The surface this binder covers on the acyl carrier protein from Stella centres on a helix with exposed valines. Aspartates and glutamates lie around it, and a proline-bearing loop runs along one side. The binder, a 73-residue minibinder, meets this surface with two helices. Every structure and binding outcome described here is computed, and none has been measured.

Target sequence: MNIDDRPTLRAADIQAWLATYLAEQMGVPPEMIGPDVPFETYGLDSVDAVVMASALETEFAIEVEPALFLRNPTVDAVYAELEEEGIARIERA

Starting binder, the first lead: SEIDRKLASLYGFLKPVKAKIVMYATKVKEAKEDQPGDKALLAFHQRRHAAAKLAHRILIRRIAKLYREKAQQ

Co-folded model of the target and the binder:
Amino acid sequence: MNIDDRPTLRAADIQAWLATYLAEQMGVPPEMIGPDVPFETYGLDSVDAVVMASALETEFAIEVEPALFLRNPTVDAVYAELEEEGIARIERA
Amino acid sequence: SEIDRKLASLYGFLKPVKAKIVMYATKVKEAKEDQPGDKALLAFHQRRHAAAKLAHRILIRRIAKLYREKAQQ
Repeated sequence: MNIDDRPTLRAADIQAWLATYLAEQMGVPPEMIGPDVPFETYGLDSVDAVVMASALETEFAIEVEPALFLRNPTVDAVYAELEEEGIARIERA
Repeated sequence: SEIDRKLASLYGFLKPVKAKIVMYATKVKEAKEDQPGDKALLAFHQRRHAAAKLAHRILIRRIAKLYREKAQQ
């Protein structure tokens, strides 16, 4: 995929979305949610992780692997996969 | 093949995701019957039910896309 064809996503927007999703959809206390916290800390089972990947895909209009959150233990690892697979460019500042 | 591996992975999630749809539909029914005044609990289960249904639609769409790609090879 050409790098110029992919959308640019802001890390802050993805982090805010994740915090809202985990609090509202999974019942995770908001104070537990952070970019360096492993997703397994939130008690997600494998099917919950797939459901969350589907929700992310819809929210940001990107196509992601269903196992995205299973094989990437933190948000930083998720950003790396999105960039490495040519799915999106991630702006961190 | 790579397409065949992707299809096997997606098919592997169909049954468990459908099980989550049924489970959350049951939780919605139970909340309505057993705790009818707890609107937050009802909304919580309704959101999870909707999310599981969305995931199922995406899995089906992705499987169909992969079959079309396989047919072009």

Problem: Binder Ala31, in the first helix, has no steady contact with the target. What comes of changing alanine 31 to serine?

Solution: The substitution is predicted to weaken binding, and the variant has no reliable pose. The contacts do not explain this, though serine's lower helix propensity may play a part. The starting design remains the current lead.

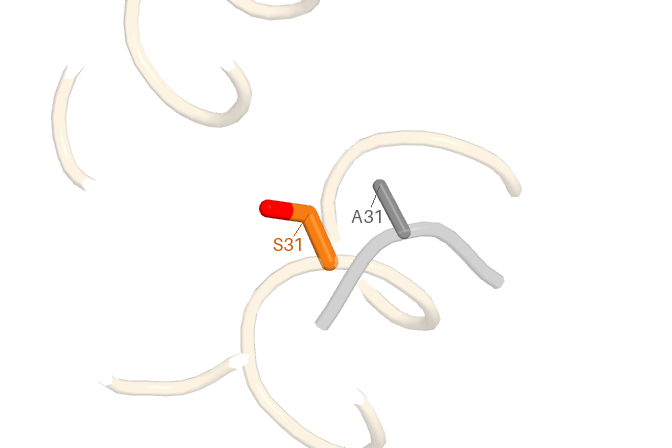
Alanine 31 to serine, with no target residue near enough to draw; close-ups show the old side chain in gray, the new one in orange and target residues in blue. Only one of the repeated predictions is pictured each time, with dashes for its possible hydrogen bonds; the text counts only contacts that most of the models share.

Problem: Binder Ala52, in the second helix, only grazes target Val51. How does alanine 52 to lysine fare?

Solution: Predicted binding is much weaker, with no dependable placement on the target. A long, charged side chain probably fits poorly so near the target's valines. Ala52 stays.

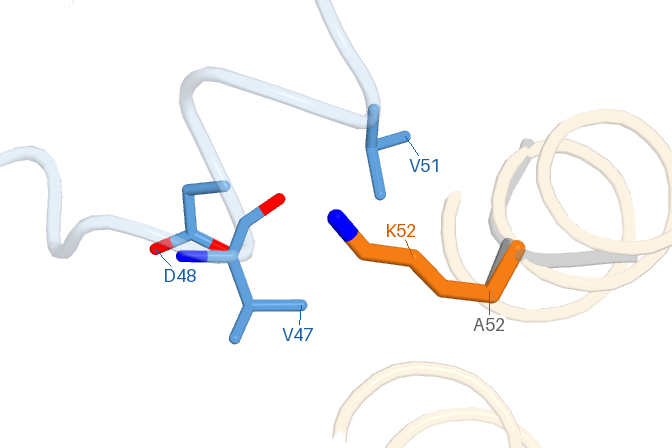
Alanine 52 to lysine, overlaid on the earlier pose, with target Val47, Asp48 and Val51.

Problem: Binder Arg48, in the second helix, forms a salt bridge with target Asp48, rests against target Gln25 and hydrogen-bonds to its backbone. What does arginine 48 to glutamine do?

Solution: It is expected to hurt, and no trustworthy pose emerges. Glutamine can still donate hydrogen bonds, but it is shorter and neutral, so the loss of the charge pair is a likely cause. Arg48 is kept.

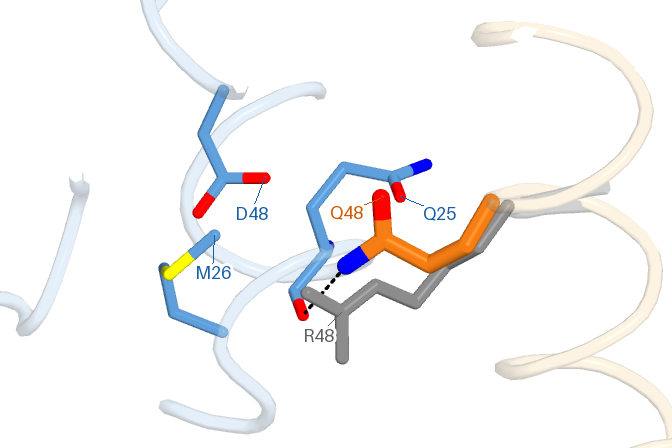
Arginine 48 to glutamine, with target Gln25, Met26 and Asp48.

Problem: Neighbouring binder Arg47 hydrogen-bonds to the backbone of target Glu24. What follows from arginine 47 to tyrosine?

Solution: This variant is predicted to weaken binding greatly, and its position on the target is uncertain. A rigid, neutral ring may be unable to replace a flexible, positive hydrogen-bond donor at this acidic edge. The current lead is unchanged.

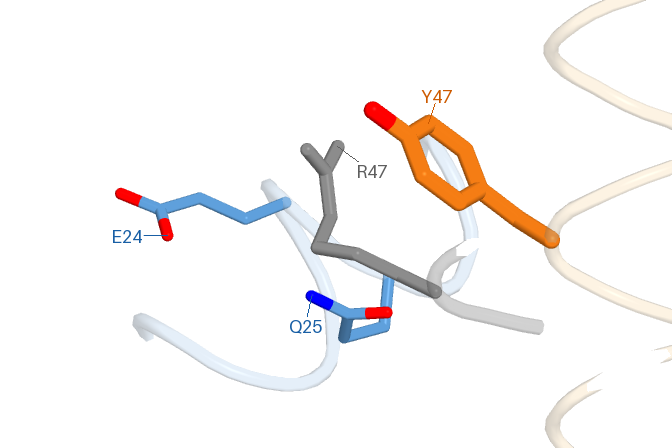
Arginine 47 to tyrosine, with target Glu24 and Gln25.

Problem: Binder Ala55, in the second helix, sits against target Val51. What is the effect of alanine 55 to valine?

Solution: Predicted binding is far weaker, and the complex has no clear arrangement. Valine suits a nonpolar surface chemically, but its branched side chain probably needs more room than the closely packed helices allow. The alanine is retained.

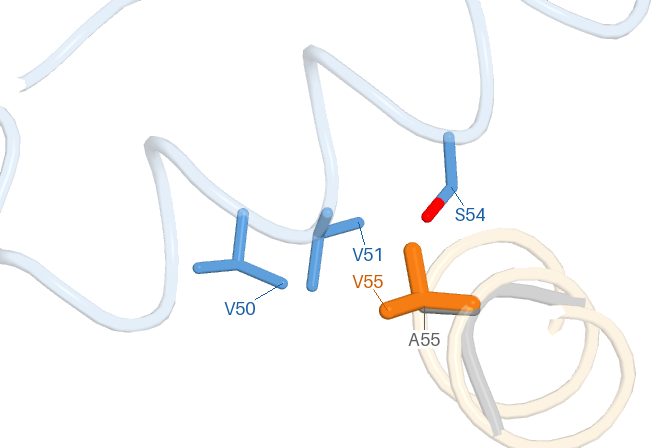
Alanine 55 to valine, overlaid on the earlier pose, with target Val50, Val51 and Ser54.

Problem: Binder Leu10, in the first helix, packs against target Pro66. Binder Arg62, in the second, forms salt bridges with target Glu57 and Glu63, leans on Glu63 and hydrogen-bonds to the Val64 backbone. What happens with leucine 10 to aspartate and arginine 62 to lysine together?

Solution: The pair is predicted to strengthen binding. Asp10 hardly reaches target Pro66, while Lys62 keeps the salt bridges and backbone bond and now packs on that proline. Elsewhere, binder Lys6 pairs with target Glu65, and binder Leu54 meets target Thr58. These gains may outweigh the lost leucine contact, but this variant cannot assign credit to either substitution. Both enter the current lead.

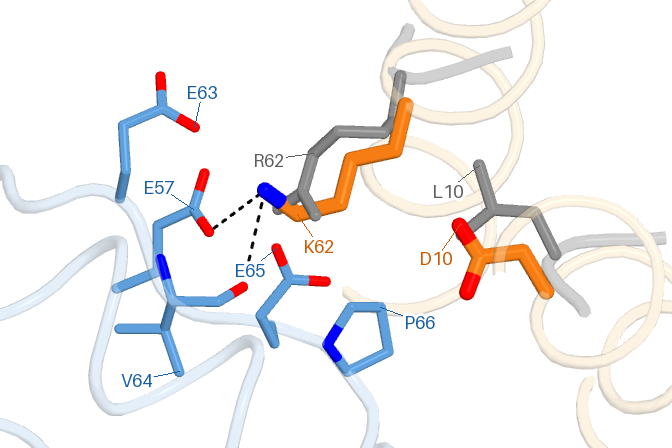
Arginine 62 to lysine and leucine 10 to aspartate, with target Glu57, Glu63, Val64, Glu65 and Pro66.

Problem: Binder Val17, in the first helix, lightly brushes target Val47. How does valine 17 to tryptophan turn out?

Solution: It is expected to hurt badly, leaving no credible pose. A light contact need not mean there is space to fill, and the large indole ring probably crowds the target's valines. Val17 stays.

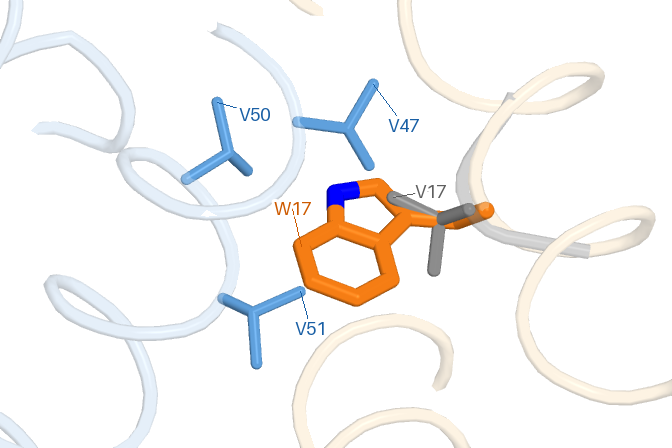
Valine 17 to tryptophan, overlaid on the earlier pose, with target Val47, Val50 and Val51.

Problem: Binder Tyr24, further along the first helix, makes only marginal contact with target Asp48. What results from tyrosine 24 to lysine?

Solution: Predicted binding is much weaker, and the binder cannot be placed with confidence. The slight original contact does not account for this. Perhaps the ring supports the binder's own fold, which a possible charge pair would not make up for. The tyrosine is kept.

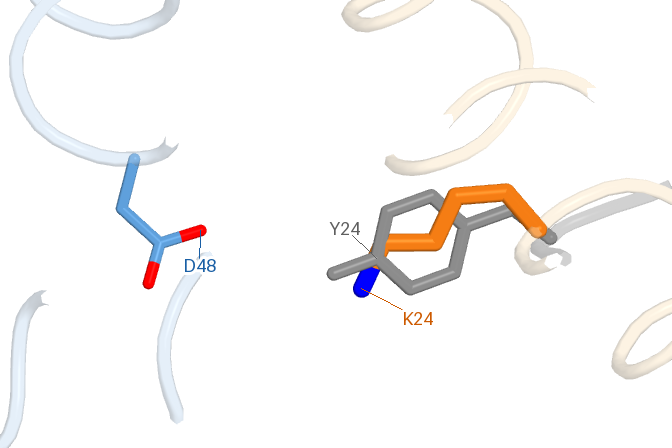
Tyrosine 24 to lysine, overlaid on the earlier pose, with target Asp48.

Problem: Binder Ala55 still lies against target Val51. What about alanine 55 to threonine?

Solution: The substitution is predicted to weaken binding sharply, with no settled pose. Threonine branches as valine does, so crowding is again plausible, and it also brings a hydroxyl to a nonpolar patch. The current lead stands.

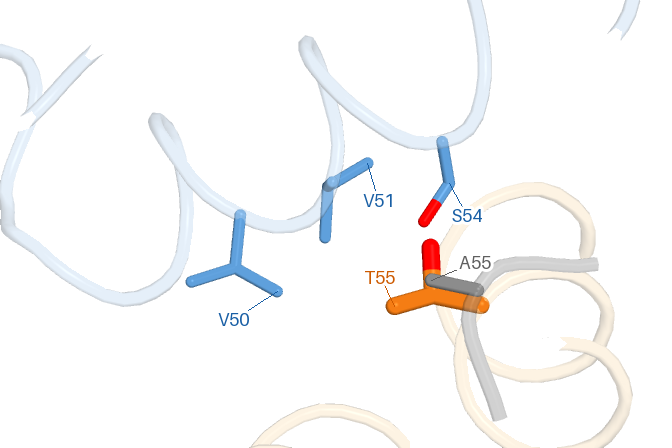
Alanine 55 to threonine, with target Val50, Val51 and Ser54.

Problem: In the current lead, binder Arg47 just skims target Glu24 and Gln25, and binder Arg61, also in the second helix, forms a salt bridge with target Glu57. What do arginine 47 to leucine and arginine 61 to alanine do together?

Solution: They are expected to hurt greatly, and no reliable pose is found. Removing positive charge opposite an acidic surface is a likely reason, though the share of each substitution is unknown. Neither is carried forward.

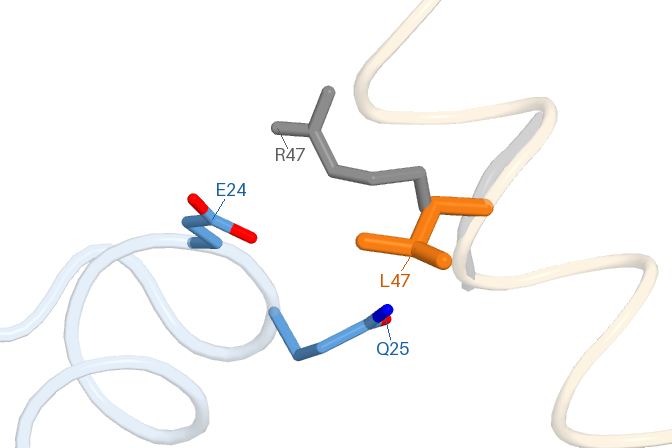
Arginine 47 to leucine, overlaid on the earlier pose, with target Glu24 and Gln25.

Problem: Binder Asp10 is scarcely in contact with target Pro66. How does aspartate 10 to isoleucine compare?

Solution: Predicted binding is stronger. The pose shifts, and both Ile10 and binder Phe13 pack against target Pro66. Binder Arg5 takes over target Glu65 from binder Lys6, which turns to target Glu63, while binder Phe13 and Pro16 leave target Val47. Isoleucine probably suits the nonpolar proline ring better, and it removes a negative charge near an acidic loop. This variant becomes the current lead.

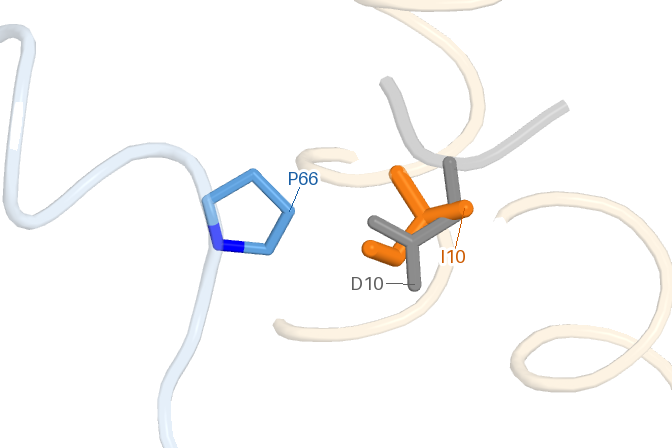
Aspartate 10 to isoleucine, with target Pro66.

Problem: Binder Lys62 now forms a salt bridge with target Glu57. What happens on changing lysine 62 to arginine, the starting residue?

Solution: The reversal is predicted to weaken binding by a wide margin. In a shifted pose, Arg62 pairs with target Glu57 and Glu63 and bonds to the Val64 backbone. Binder Pro16, Lys20 and Arg48 gain contacts with target Val47, Asp48 and Gln25, respectively, while binder Arg5, Lys6 and Phe13 lose theirs with target Glu65, Glu63 and Pro66. These exchanges do not clearly explain the drop, but the slimmer lysine seems to fit better beside the loop. Lys62 stays.

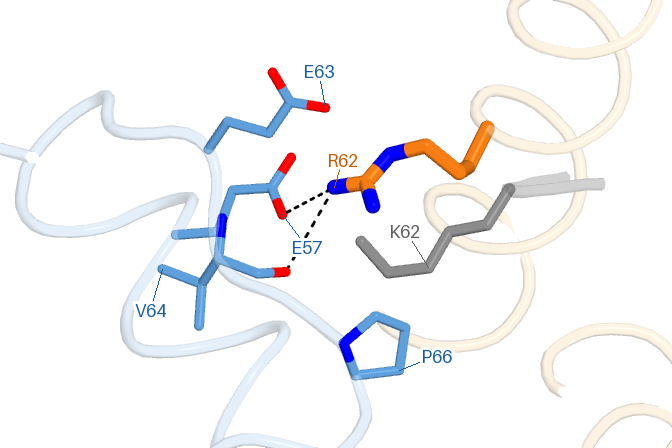
Lysine 62 to arginine, with target Glu57, Glu63, Val64 and Pro66.

Problem: Binder Ala55 now nestles against target Val47 and Val50. What does alanine 55 to glycine bring?

Solution: Predicted binding is about the same. Gly55 only grazes target Ser54, and the pose moves. Binder Arg5, Lys6 and Phe13 lose the same loop contacts as in the previous variant, while binder Lys6, Pro16 and Lys20 pick up target Glu65, Val47 and Asp48, respectively. The position appears to tolerate less bulk much better than more. With no clear gain, the current lead keeps alanine.

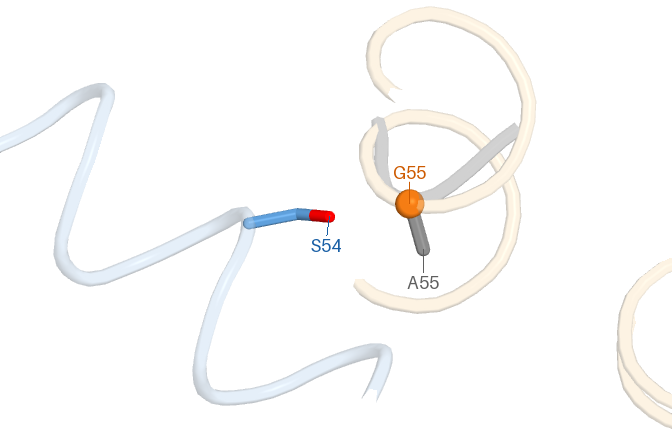
Alanine 55 to glycine, with the earlier binder overlaid on the new pose and target Ser54 shown.

Problem: Binder Ala55 touches target Val47 and Val50, and binder Leu59, a helical turn away, also packs on that Val50. What is the result of alanine 55 to serine with leucine 59 to lysine?

Solution: The combination is expected to hurt severely, and it yields no convincing pose. Burying a hydroxyl and a charge against valines would probably be costly, although either substitution could be responsible. Both are dropped.

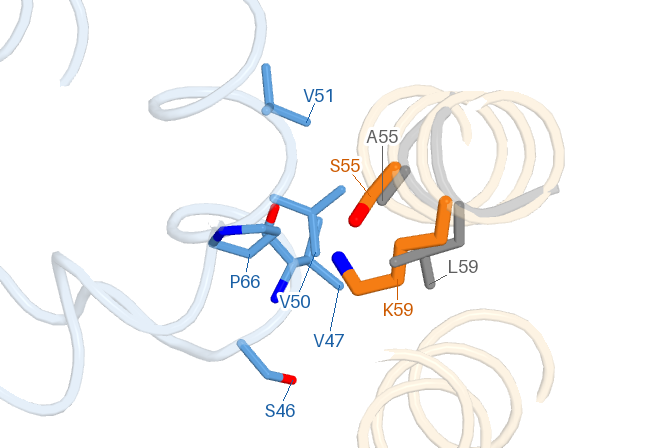
Alanine 55 to serine and leucine 59 to lysine, overlaid on the earlier pose, with target Ser46, Val47, Val50, Val51 and Pro66.

Problem: Binder Ile58, in the second helix, covers target Val50, Val51 and Ser54. How does isoleucine 58 to phenylalanine fare?

Solution: Predicted binding is essentially unchanged. In a shifted pose the ring lies against target Ala53, Ser54, Glu57 and Pro66. Binder Lys6, Lys20 and Leu54 gain target Glu65, Asp48 and Thr58, respectively, and the current lead's loop contacts through binder Arg5, Lys6 and Phe13 are lost. One set of contacts seems to be traded for another of similar worth. Ile58 remains.

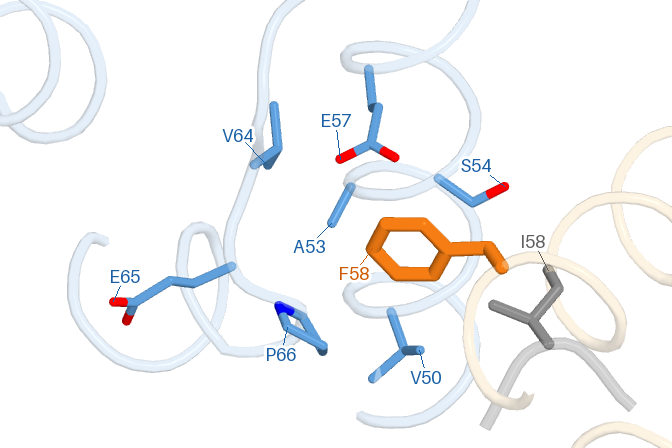
Isoleucine 58 to phenylalanine, with target Val50, Ala53, Ser54, Glu57, Val64, Glu65 and Pro66.

Problem: Binder Lys20, in the first helix, forms a salt bridge with target Asp45 and packs against target Val47. What comes of lysine 20 to alanine?

Solution: The substitution is predicted to strengthen binding. Ala20 has only a faint contact with target Val47, but binder Val17 now packs on that valine and binder Pro16 on target Ser46. Trimming the lysine may let the helix seat more snugly, which appears to be worth more than the salt bridge. This variant becomes the current lead.

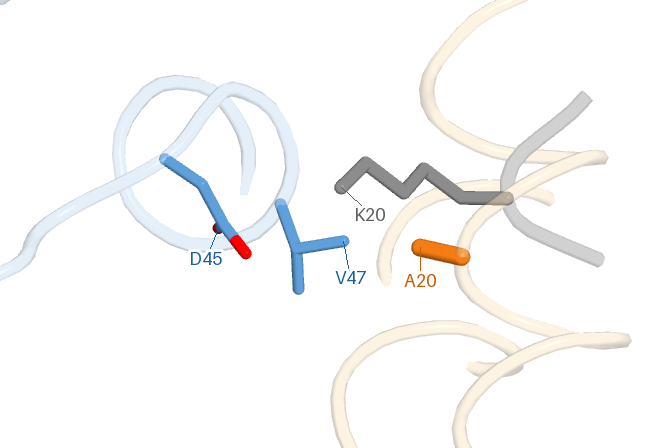
Lysine 20 to alanine, with target Asp45 and Val47.

That variant is the best design overall. Its net changes are leucine 10 to isoleucine, lysine 20 to alanine and arginine 62 to lysine. Its interface is modelled with confidence, and its predicted binding is far stronger than that of the starting design.

Final binder: SEIDRKLASIYGFLKPVKAAIVMYATKVKEAKEDQPGDKALLAFHQRRHAAAKLAHRILIRKIAKLYREKAQQ

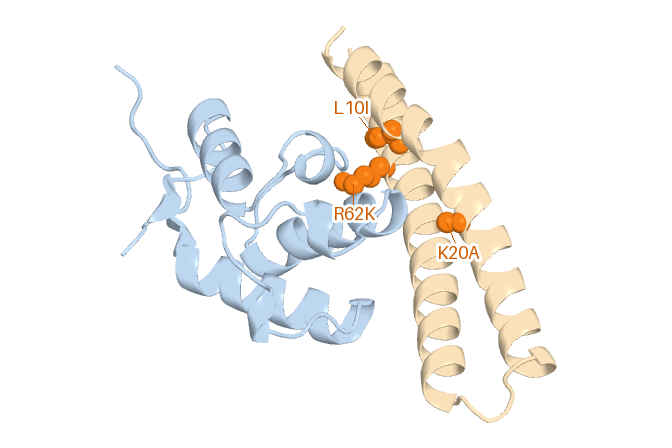
The final complex, with the target in pale blue, the binder in pale orange and the side chains that differ from the start as orange spheres.

The predictions favor a close-fitting nonpolar centre. Binder Val17, Ala52, Leu54, Ala55, Ile58 and Leu59 cover target Val47, Val50 and Val51. Binder positions 52 and 55 appear to need small side chains, whereas 58 accepts isoleucine or phenylalanine, and alanine is favored over lysine at 20. Target Pro66 is best met by a nonpolar residue at binder position 10, alongside binder Phe13, which also reaches target Ser46, Val50, Ala67 and Leu70. Binder Phe44 covers target Met26.

Around that centre, the predictions favor positive side chains in particular places: binder Arg47 at the backbone of target Glu24, binder Arg48 at target Asp45 and Asp48, and lysine rather than arginine at binder position 62, facing target Glu57. Binder Arg5 pairs with target Glu65, where nearby binder Glu2 leaves a possible repulsion untested. The predictions argue against bulk at binder positions 17 and 55, polar or charged groups against the valines, and replacing binder Arg47 or Arg48 with neutral residues. They also favor keeping binder Tyr24 and Ala31, even though these make little or no contact with the target.